# Weighing nanobody swaps against a bacterial DUF3303 domain-containing protein

Target sequence: MYFMNICTWSPEDEKEVEKRRANWKWPKGVNVICEFIDLQGCRAINVIEADASGLIASRKSWIDVMLFETFPVHPFGASKDLLKK

Starting nanobody: QVQLVESGGALVQPGGSLRLSCAASGFTPNIHMMRWYRQAPGKEREWVAAIVLREDITTYEDSVKGRFTISRDDARNTVYLQMNSLKPEDTAVYYCAAMERITSPITGRKYMKSHWGQGTQVTVSS

The two are predicted to dock like this:
């Protein structure tokens, strides 16, 4: 299942987020489709393919610095190729 | 309008213990987490401990892990930092912060806004 995550943090935590991201790896079983940072700052956006345990594991290291908005998504239009097997 | 007042800072000997308090007034249900920060003279403010209120999850910076404990008393709207096995390098002004979830009424964009106390001095010295 695919999830979109919108991750937001406080400006005071920019350096902590940068440091932590540099040393962090996505959990096993999580397929990262894309990762983007908001050029206006303090926000990151990603789409992952994971089950519930992979989603929870992905958030575990970040819940104390980020606010998450997470919802299920499905490949559409130009992204339909993700469904090919 | 969240207001935070820290107390409990003192002079203490190495190996001693101290409990800091952060009393909150004007607290709203939109507060996502409470954090303790510290700032030593001539250094940048650094994160120490956090409590994520809804999930009741606590986290700690590596240098204080096992020595410091963050906790809360919802009846008193107060967050605590229990500091044990204090070292001279723990000397700093300690700040309490509340992190509020804000949704822009114009764009719908979500932000995190920080509210700060005035700080309380902790000095660890022989």
């Amino acid at each position: 299942m695919y999830f979109m995550n919108i991750c937001t943090w406080s400006p005071e935590d920019e350096k902590e987020v940068e440091k932590r991201r540099a040393n962090w790896k996505w959990p096993k079983g999580v397929n990262v489709i894309c990762e983007f940072i908001d050029l206006q700052g303090c926000r990151a956006i990603n789409v992952i393919e994971a089950d519930a345990s992979g989603l929870i594991a992905s958030r575990k290291s970040w819940i104390d610095v980020m606010l998450f908005e997470t919802f299920p998504v499905h490949p559409f239009g130009a992204s339909k190729d993700l469904l090919k097997k | 309008q969240v207001q935070l007042v820290e107390s409990g800072g003192a002079l203490v000997q190495p190996g001693g213990s101290l409990r800091l308090s952060c009393a909150a007034s004007g607290f709203t249900p939109n507060i996502h987490m409470m954090r303790w920060y510290r700032q030593a003279p001539g250094k940048e403010r650094e994160w120490v401990a956090a409590i994520v209120l809804r999930e009741d999850i606590t986290t700690y910076e590596d240098s204080v892990k096992g020595r410091f404990t963050i906790s809360r008393d919802d009846a008193r709207n107060t967050v605590y930092l229990q500091m044990n096995s204090l070292k001279p390098e723990d000397t700093a002004v300690y700040y309490c912060a509340a992190m509020e979830r804000i949704t822009s009424p114009i764009t719908g964009r979500k932000y995190m806004k920080s509210h700060w106390g005035q700080g309380t001095q902790v000095t660890v010295s022989s």

The target site combines acidic residues (E12, D13, D38, D64, E69) with nonpolar ones (W9, I63, V65, M66, L67). The nanobody's binding loops CDR1 and CDR2 meet the stretch around target D64, while CDR3 reaches target W9, D38 and L67.

All complexes here are modelled, so every binding outcome is a prediction rather than a measurement. Swaps are always in the binder, and numbering is sequential along each chain.

## M to L at position 112, S to N at position 114

Problem: True or false: with these CDR3 swaps, predicted binding falls below that of the starting design.

Solution: False; it is about equal, and the start remains the running best. Binder L112 keeps methionine's contact with target W9 but trades target M66 for L67. Binder N114, like serine, hydrogen-bonds to target E12.

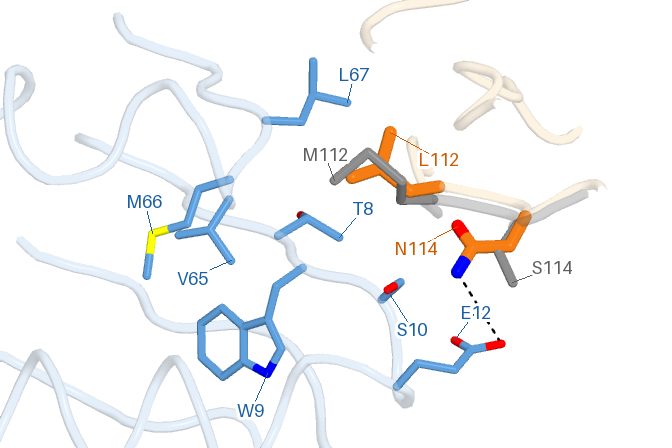
M to L at position 112 and S to N at position 114 near target W9, E12 and L67, with old side chains gray, new ones orange and target residues blue. Here and below, any dashes link polar atoms that lie close in one sampled model; the description keeps to bonds found in a majority of the models.

## S to N at position 114

Problem: Does this swap alone bring stronger predicted binding?

Solution: No; it roughly matches the running best, which stays. Asparagine's amide hydrogen-bonds to target S10 as well as E12, and binder M112 picks up target L67, without evident benefit.

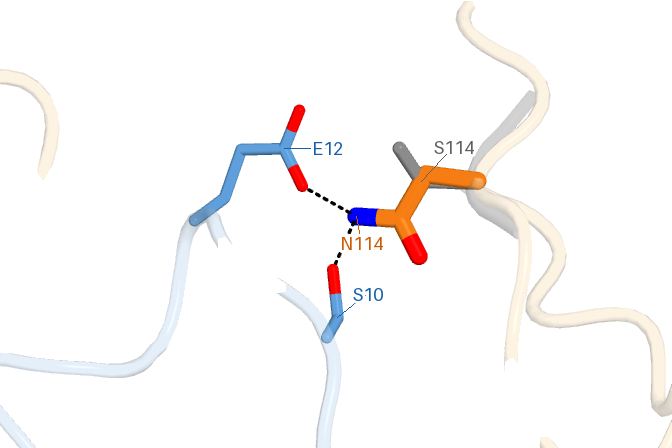
S to N at position 114 beside target S10 and E12.

## M to L at position 99, R to I at position 101, G to Y at position 108, M to L at position 112

Problem: My colleague expects this CDR3 candidate to bind more poorly than the running best. Do you agree?

Solution: No, it is predicted to bind far more strongly and becomes the running best. Binder I101 lies against target L67 as arginine did, now matching a nonpolar partner without a charge. Binder L112 meets target W9, S10 and L67, where methionine met W9 and M66. Position 99 still only grazes the target, and 108 makes no lasting contact.

The gain comes although binder Y37 and E44 lose their bonds to target D13 and K15. A better nonpolar fit around target L67 is plausible, but no single swap can take the credit.

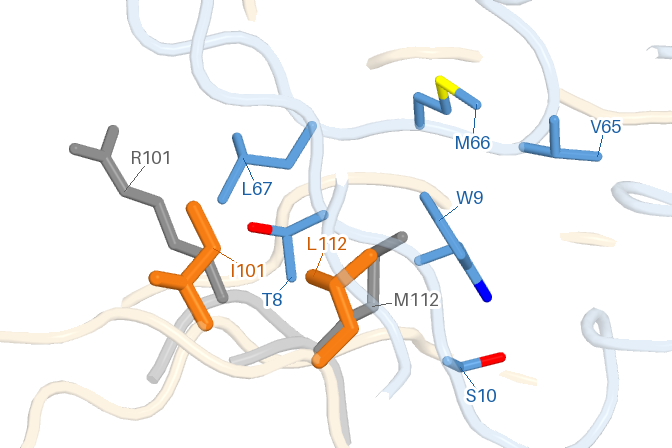
M to L at position 112 and R to I at position 101 near target W9, S10 and L67.

## H to T at position 32, M to R at position 33

Problem: Tell me whether these CDR1 swaps leave predicted binding better or worse.

Solution: Far worse, so the running best stands. Binder H32 hydrogen-bonds to the backbone of target M66 and rests on L67; the shorter threonine does neither. Binder R33 replaces methionine's packing against target D64 and V65 with backbone hydrogen bonds to I63 and M66, apparently a poor exchange, though either swap could be responsible.

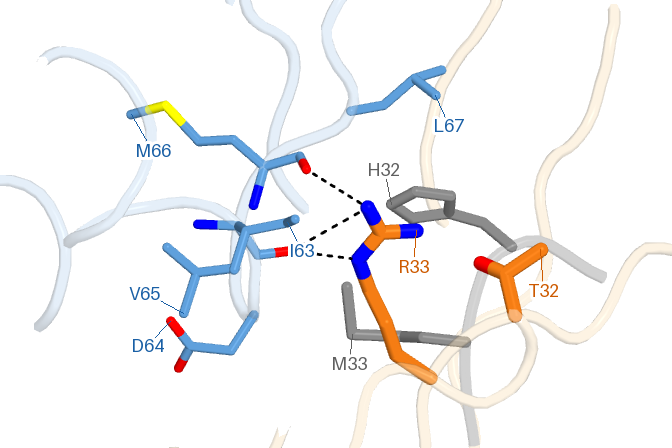
H to T at position 32 and M to R at position 33 along target I63 to L67.

## L to Y at position 112

Problem: What does this CDR3 swap do to the modelled strength of the complex?

Solution: It weakens it, and leucine stays. Tyrosine keeps the contacts with target W9, S10 and L67 and adds a hydrogen bond to the L67 backbone. However, binder H32 loses its bond to target M66, and binder V52 leaves target I63. The bulkier ring may disturb the fit elsewhere.

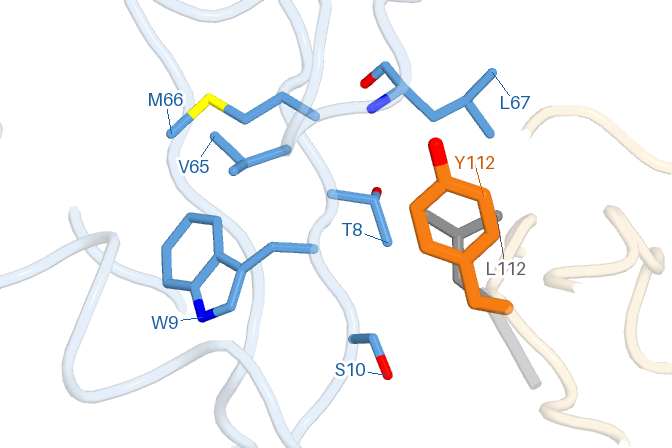
L to Y at position 112 near target W9, S10 and L67.

## S to N at position 114, in the altered CDR3

Problem: Does the running best lose predicted affinity with this swap?

Solution: No, it gains, and this candidate takes its place. Binder N114 keeps serine's hydrogen bond to target E12, packs against that residue and also bonds to S10. Binder T59 gains a hydrogen bond to target D64. The same swap is neutral in the starting design, so its value seems to depend on the surrounding loop.

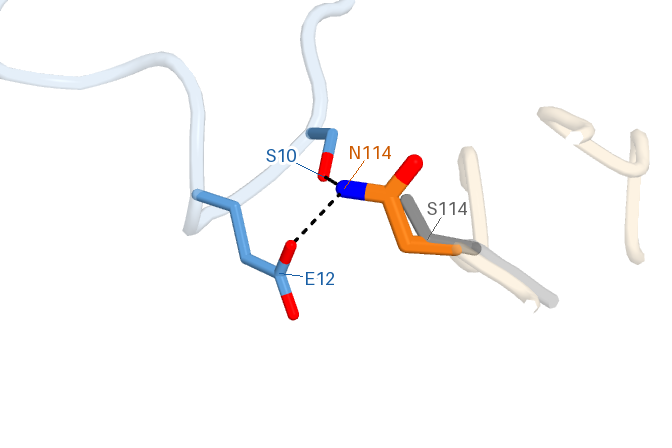
S to N at position 114 with target S10 and E12.

## R to N at position 35, L to I at position 99

Problem: True or false: with these CDR1 and CDR3 swaps, the nanobody no longer binds as well as the running best.

Solution: True, it is predicted to bind less well, and neither is kept. Binder N35 preserves the hydrogen bond to the backbone of target D64 but, being neutral, loses the salt bridge to D13. Position 99 touches the target only lightly either way, making the lost charge pair the likelier cause.

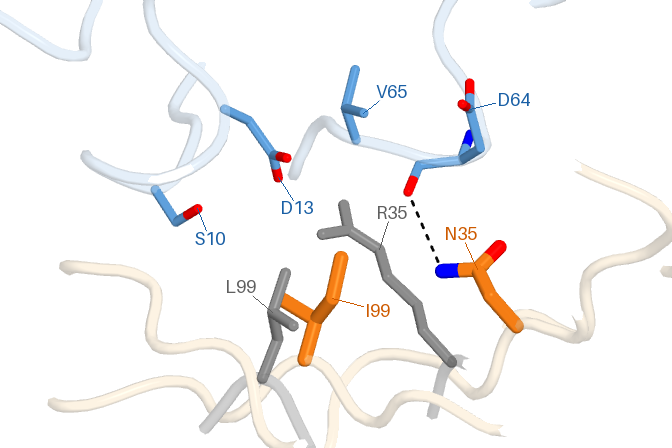
R to N at position 35 and L to I at position 99 near target D13, D64 and V65.

## L to F at position 53, Y to G at position 108

Problem: Do these CDR2 and CDR3 swaps bring about stronger binding?

Solution: Yes, stronger binding is predicted, and this becomes the running best. Neither position holds a lasting target contact before or after, so direct contacts do not explain it. Binder V52 gains packing against target D64, and binder E55 against target I63, perhaps reflecting a change in loop shape.

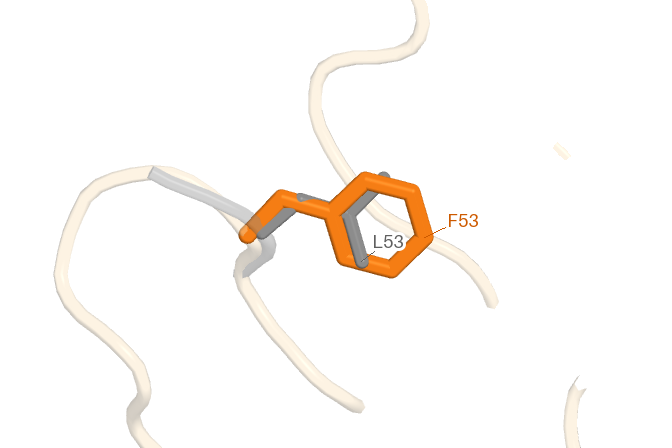
L to F at position 53, with no target residue near enough to draw.

## V to H at position 52, E to D at position 55, I to H at position 101, R to E at position 109

Problem: Is my colleague right that this CDR2 and CDR3 candidate binds more poorly?

Solution: Yes, predicted binding is far poorer, and the running best stands. The candidate has no reliable placement, so we can reason only from the old contacts. Binder V52, E55 and I101 lie against target D64, I63 and L67, respectively. Binder R109 forms a salt bridge with target D38, which glutamate might instead repel.

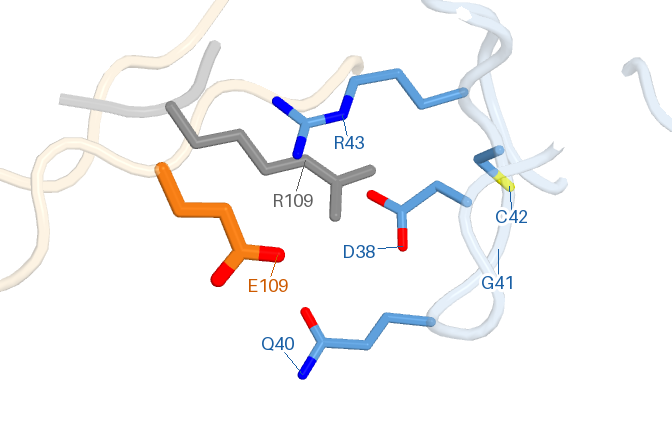
R to E at position 109, overlaid on the earlier design's pose, near target D38, G41 and R43.

## I to D at position 101

Problem: Does this CDR3 swap leave predicted binding better or worse?

Solution: Far worse, so isoleucine stays. Both residues touch target L67, so the contacts alone do not explain it. Aspartate probably pays to shed water beside a leucine that cannot compensate its charge, and the site's acidity may add repulsion.

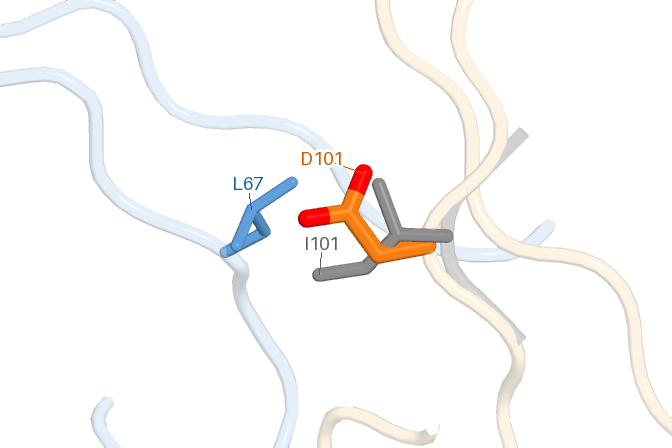
I to D at position 101 beside target L67.

## V to L at position 52, R to I at position 109

Problem: What do these CDR2 and CDR3 swaps do to the computed strength of the complex?

Solution: They weaken it greatly and are dropped. Binder R109 pairs with target D38, hydrogen-bonds to the G41 backbone and lies against R43 despite their like charges. Isoleucine merely brushes R43. Binder position 52 also moves from target D64 to I63, so the lost polar bonds may be only part of the cause.

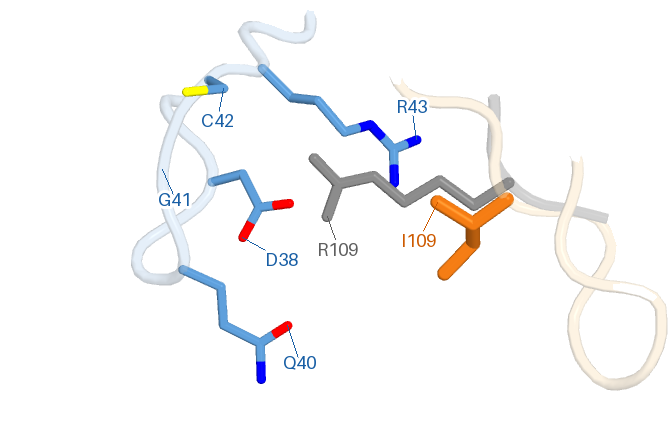
R to I at position 109 near target D38, G41 and R43.

## T to L at position 28

Problem: Does this CDR1 candidate lose affinity for the target?

Solution: No, predicted affinity is about the same, and the running best is unchanged. Neither residue steadily touches the target, so the added nonpolar surface presumably finds no partner.

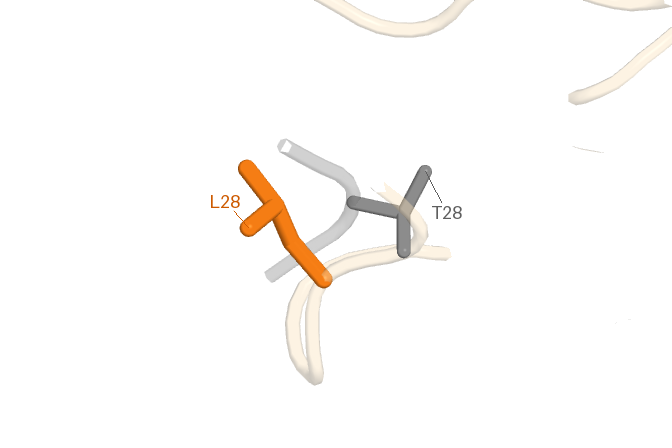
T to L at position 28, with no target residue near enough to draw.

## R to F at position 35, T to R at position 59, R to D at position 109, L to I at position 112

Problem: True or false: these swaps across all three loops leave predicted binding below the running best.

Solution: True, far below, and none is kept. The modelled arrangement is too uncertain to read new contacts. Removing the arginines that pair with target D13 and D38 is a likely cost. The swaps also replace binder T59, which bonds to target D64, and binder L112, which rests on target W9, S10 and L67.

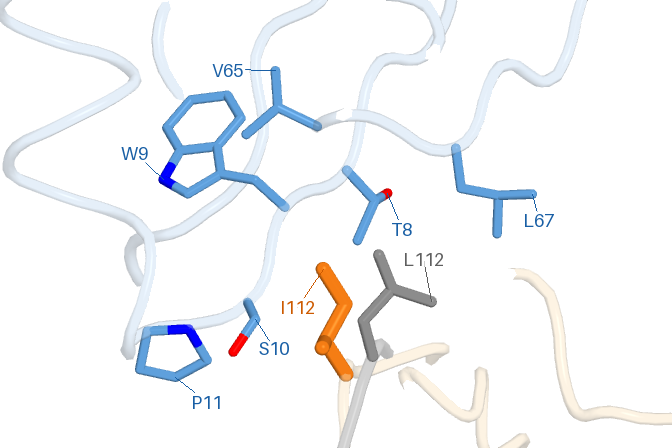
L to I at position 112, overlaid on the earlier design's pose, near target W9, S10 and L67.

## T to K at position 59, I to Y at position 101, R to H at position 109, N to R at position 114

Problem: Do these CDR2 and CDR3 swaps bring stronger predicted binding?

Solution: No, it weakens sharply, and the running best stands. The replaced residues engage target D64, L67, D38 and S10, respectively. Larger side chains at 59, 101 and 114 might crowd the interface, but without a dependable pose that remains conjecture.

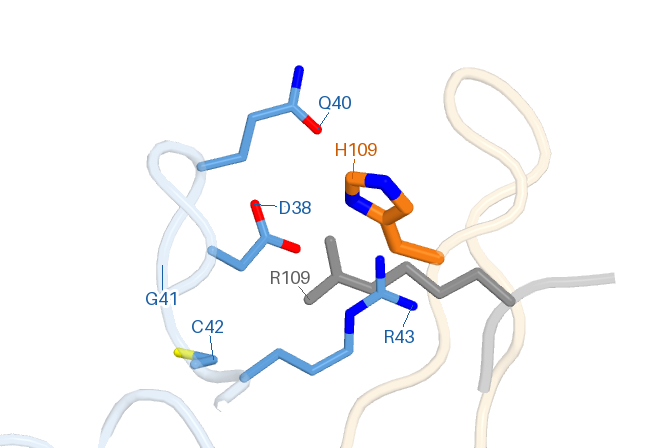
R to H at position 109 near target D38, G41 and R43.

## M to R at position 33

Problem: My colleague thinks this CDR1 candidate binds more poorly. What is your opinion?

Solution: The prediction agrees, by a wide margin, so methionine stays. Arginine gives up the packing against target D64 and V65 for a salt bridge with D13. Binder R35 loses target D13 and D64, pairing instead with target E16, close to positively charged R20. The new salt bridge thus appears to displace an existing one.

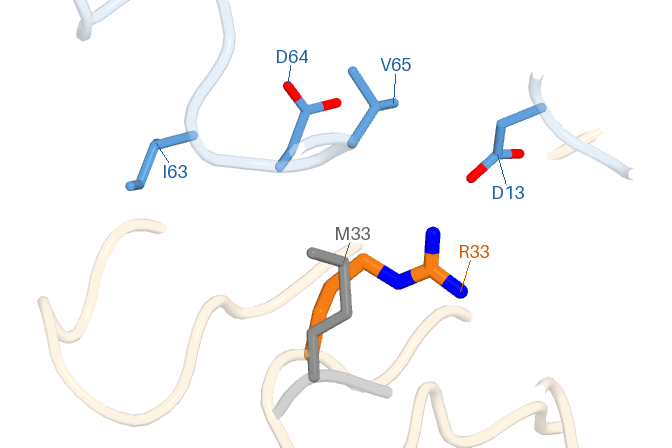
M to R at position 33 near target D13, D64 and V65.

## R to V at position 35, R to N at position 109

Problem: Tell me whether these CDR1 and CDR3 swaps make predicted binding better or worse.

Solution: Far worse, and both are dropped. Binder V35 has no lasting contact, while binder N109 touches target T8 and hydrogen-bonds to R43. The salt bridges to target D13 and D38 vanish, the nanobody shifts, and its H32 and M33 lose contacts. Together, the arginines seem to help hold it in position.

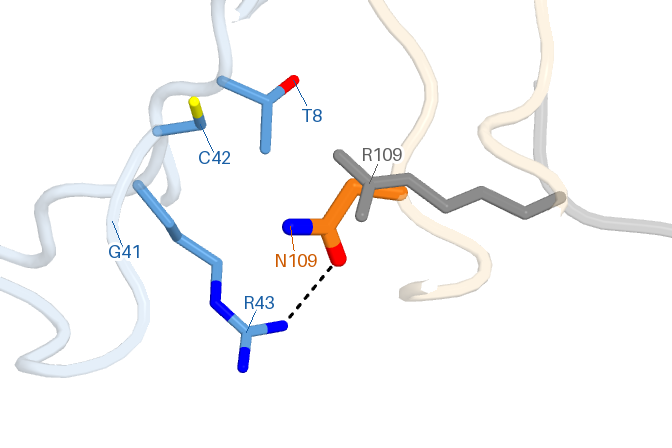
R to N at position 109 near target T8 and R43, with the old binder overlaid on the new pose.

## V to H at position 52, R to H at position 109

Problem: Does this CDR2 and CDR3 candidate lose predicted affinity?

Solution: Yes, a great deal, and it is set aside. Binder H52 leaves target D64 and only skims I63. Binder H109, shorter than arginine and mostly neutral, loses the bonds to target D38 and G41 and just grazes R43. Either swap could account for the decline.

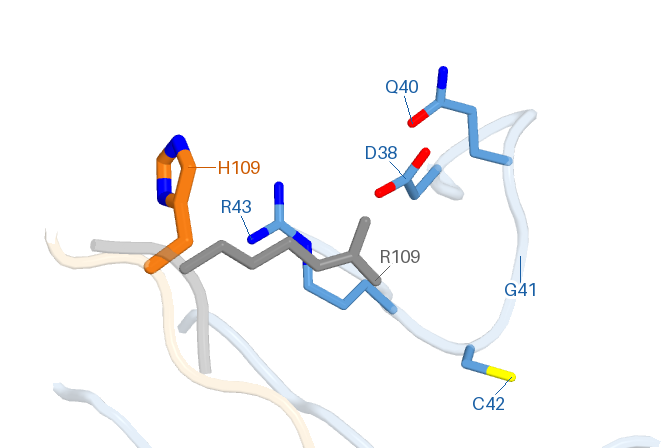
R to H at position 109 beside target D38, G41 and R43.

## What the target wants from a binder

The best candidate overall comes from L to F at position 53 with Y to G at position 108. It differs from the start by F53, L99, I101, L112 and N114, and is predicted to bind far better.

Final nanobody: QVQLVESGGALVQPGGSLRLSCAASGFTPNIHMMRWYRQAPGKEREWVAAIVFREDITTYEDSVKGRFTISRDDARNTVYLQMNSLKPEDTAVYYCAALEIITSPITGRKYLKNHWGQGTQVTVSS

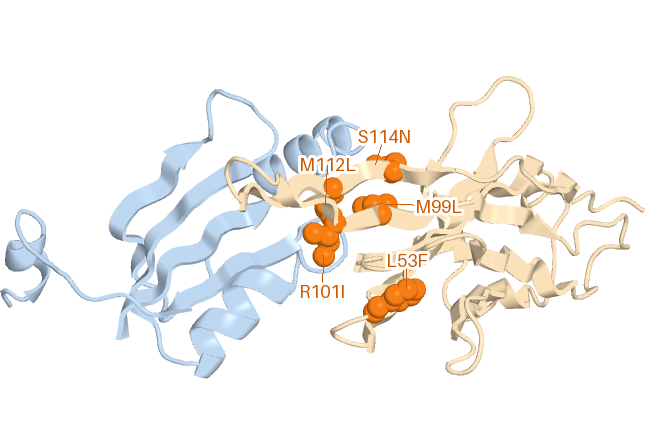
The final complex, with the target pale blue, the binder pale orange and side chains that differ from the start as orange spheres.

The predictions favor nonpolar packing from binder M33 against target D64 and V65, binder I101 against target L67, and binder L112 against target W9 and L67. They also favor arginines at binder positions 35 and 109, facing target D13 and D38, although those are only ever swapped alongside other residues.

Hydrogen bonds complete the interface: binder H32 to the target M66 backbone, binder T59 to target D64, and binder N114 to target S10, with N114 helping only in the altered CDR3. Binder F53 and G108 are favored as a pair without steady target contact.

The predictions argue against arginine at 33, aspartate at 101, tyrosine at 112, and combinations that remove binder R35 or R109.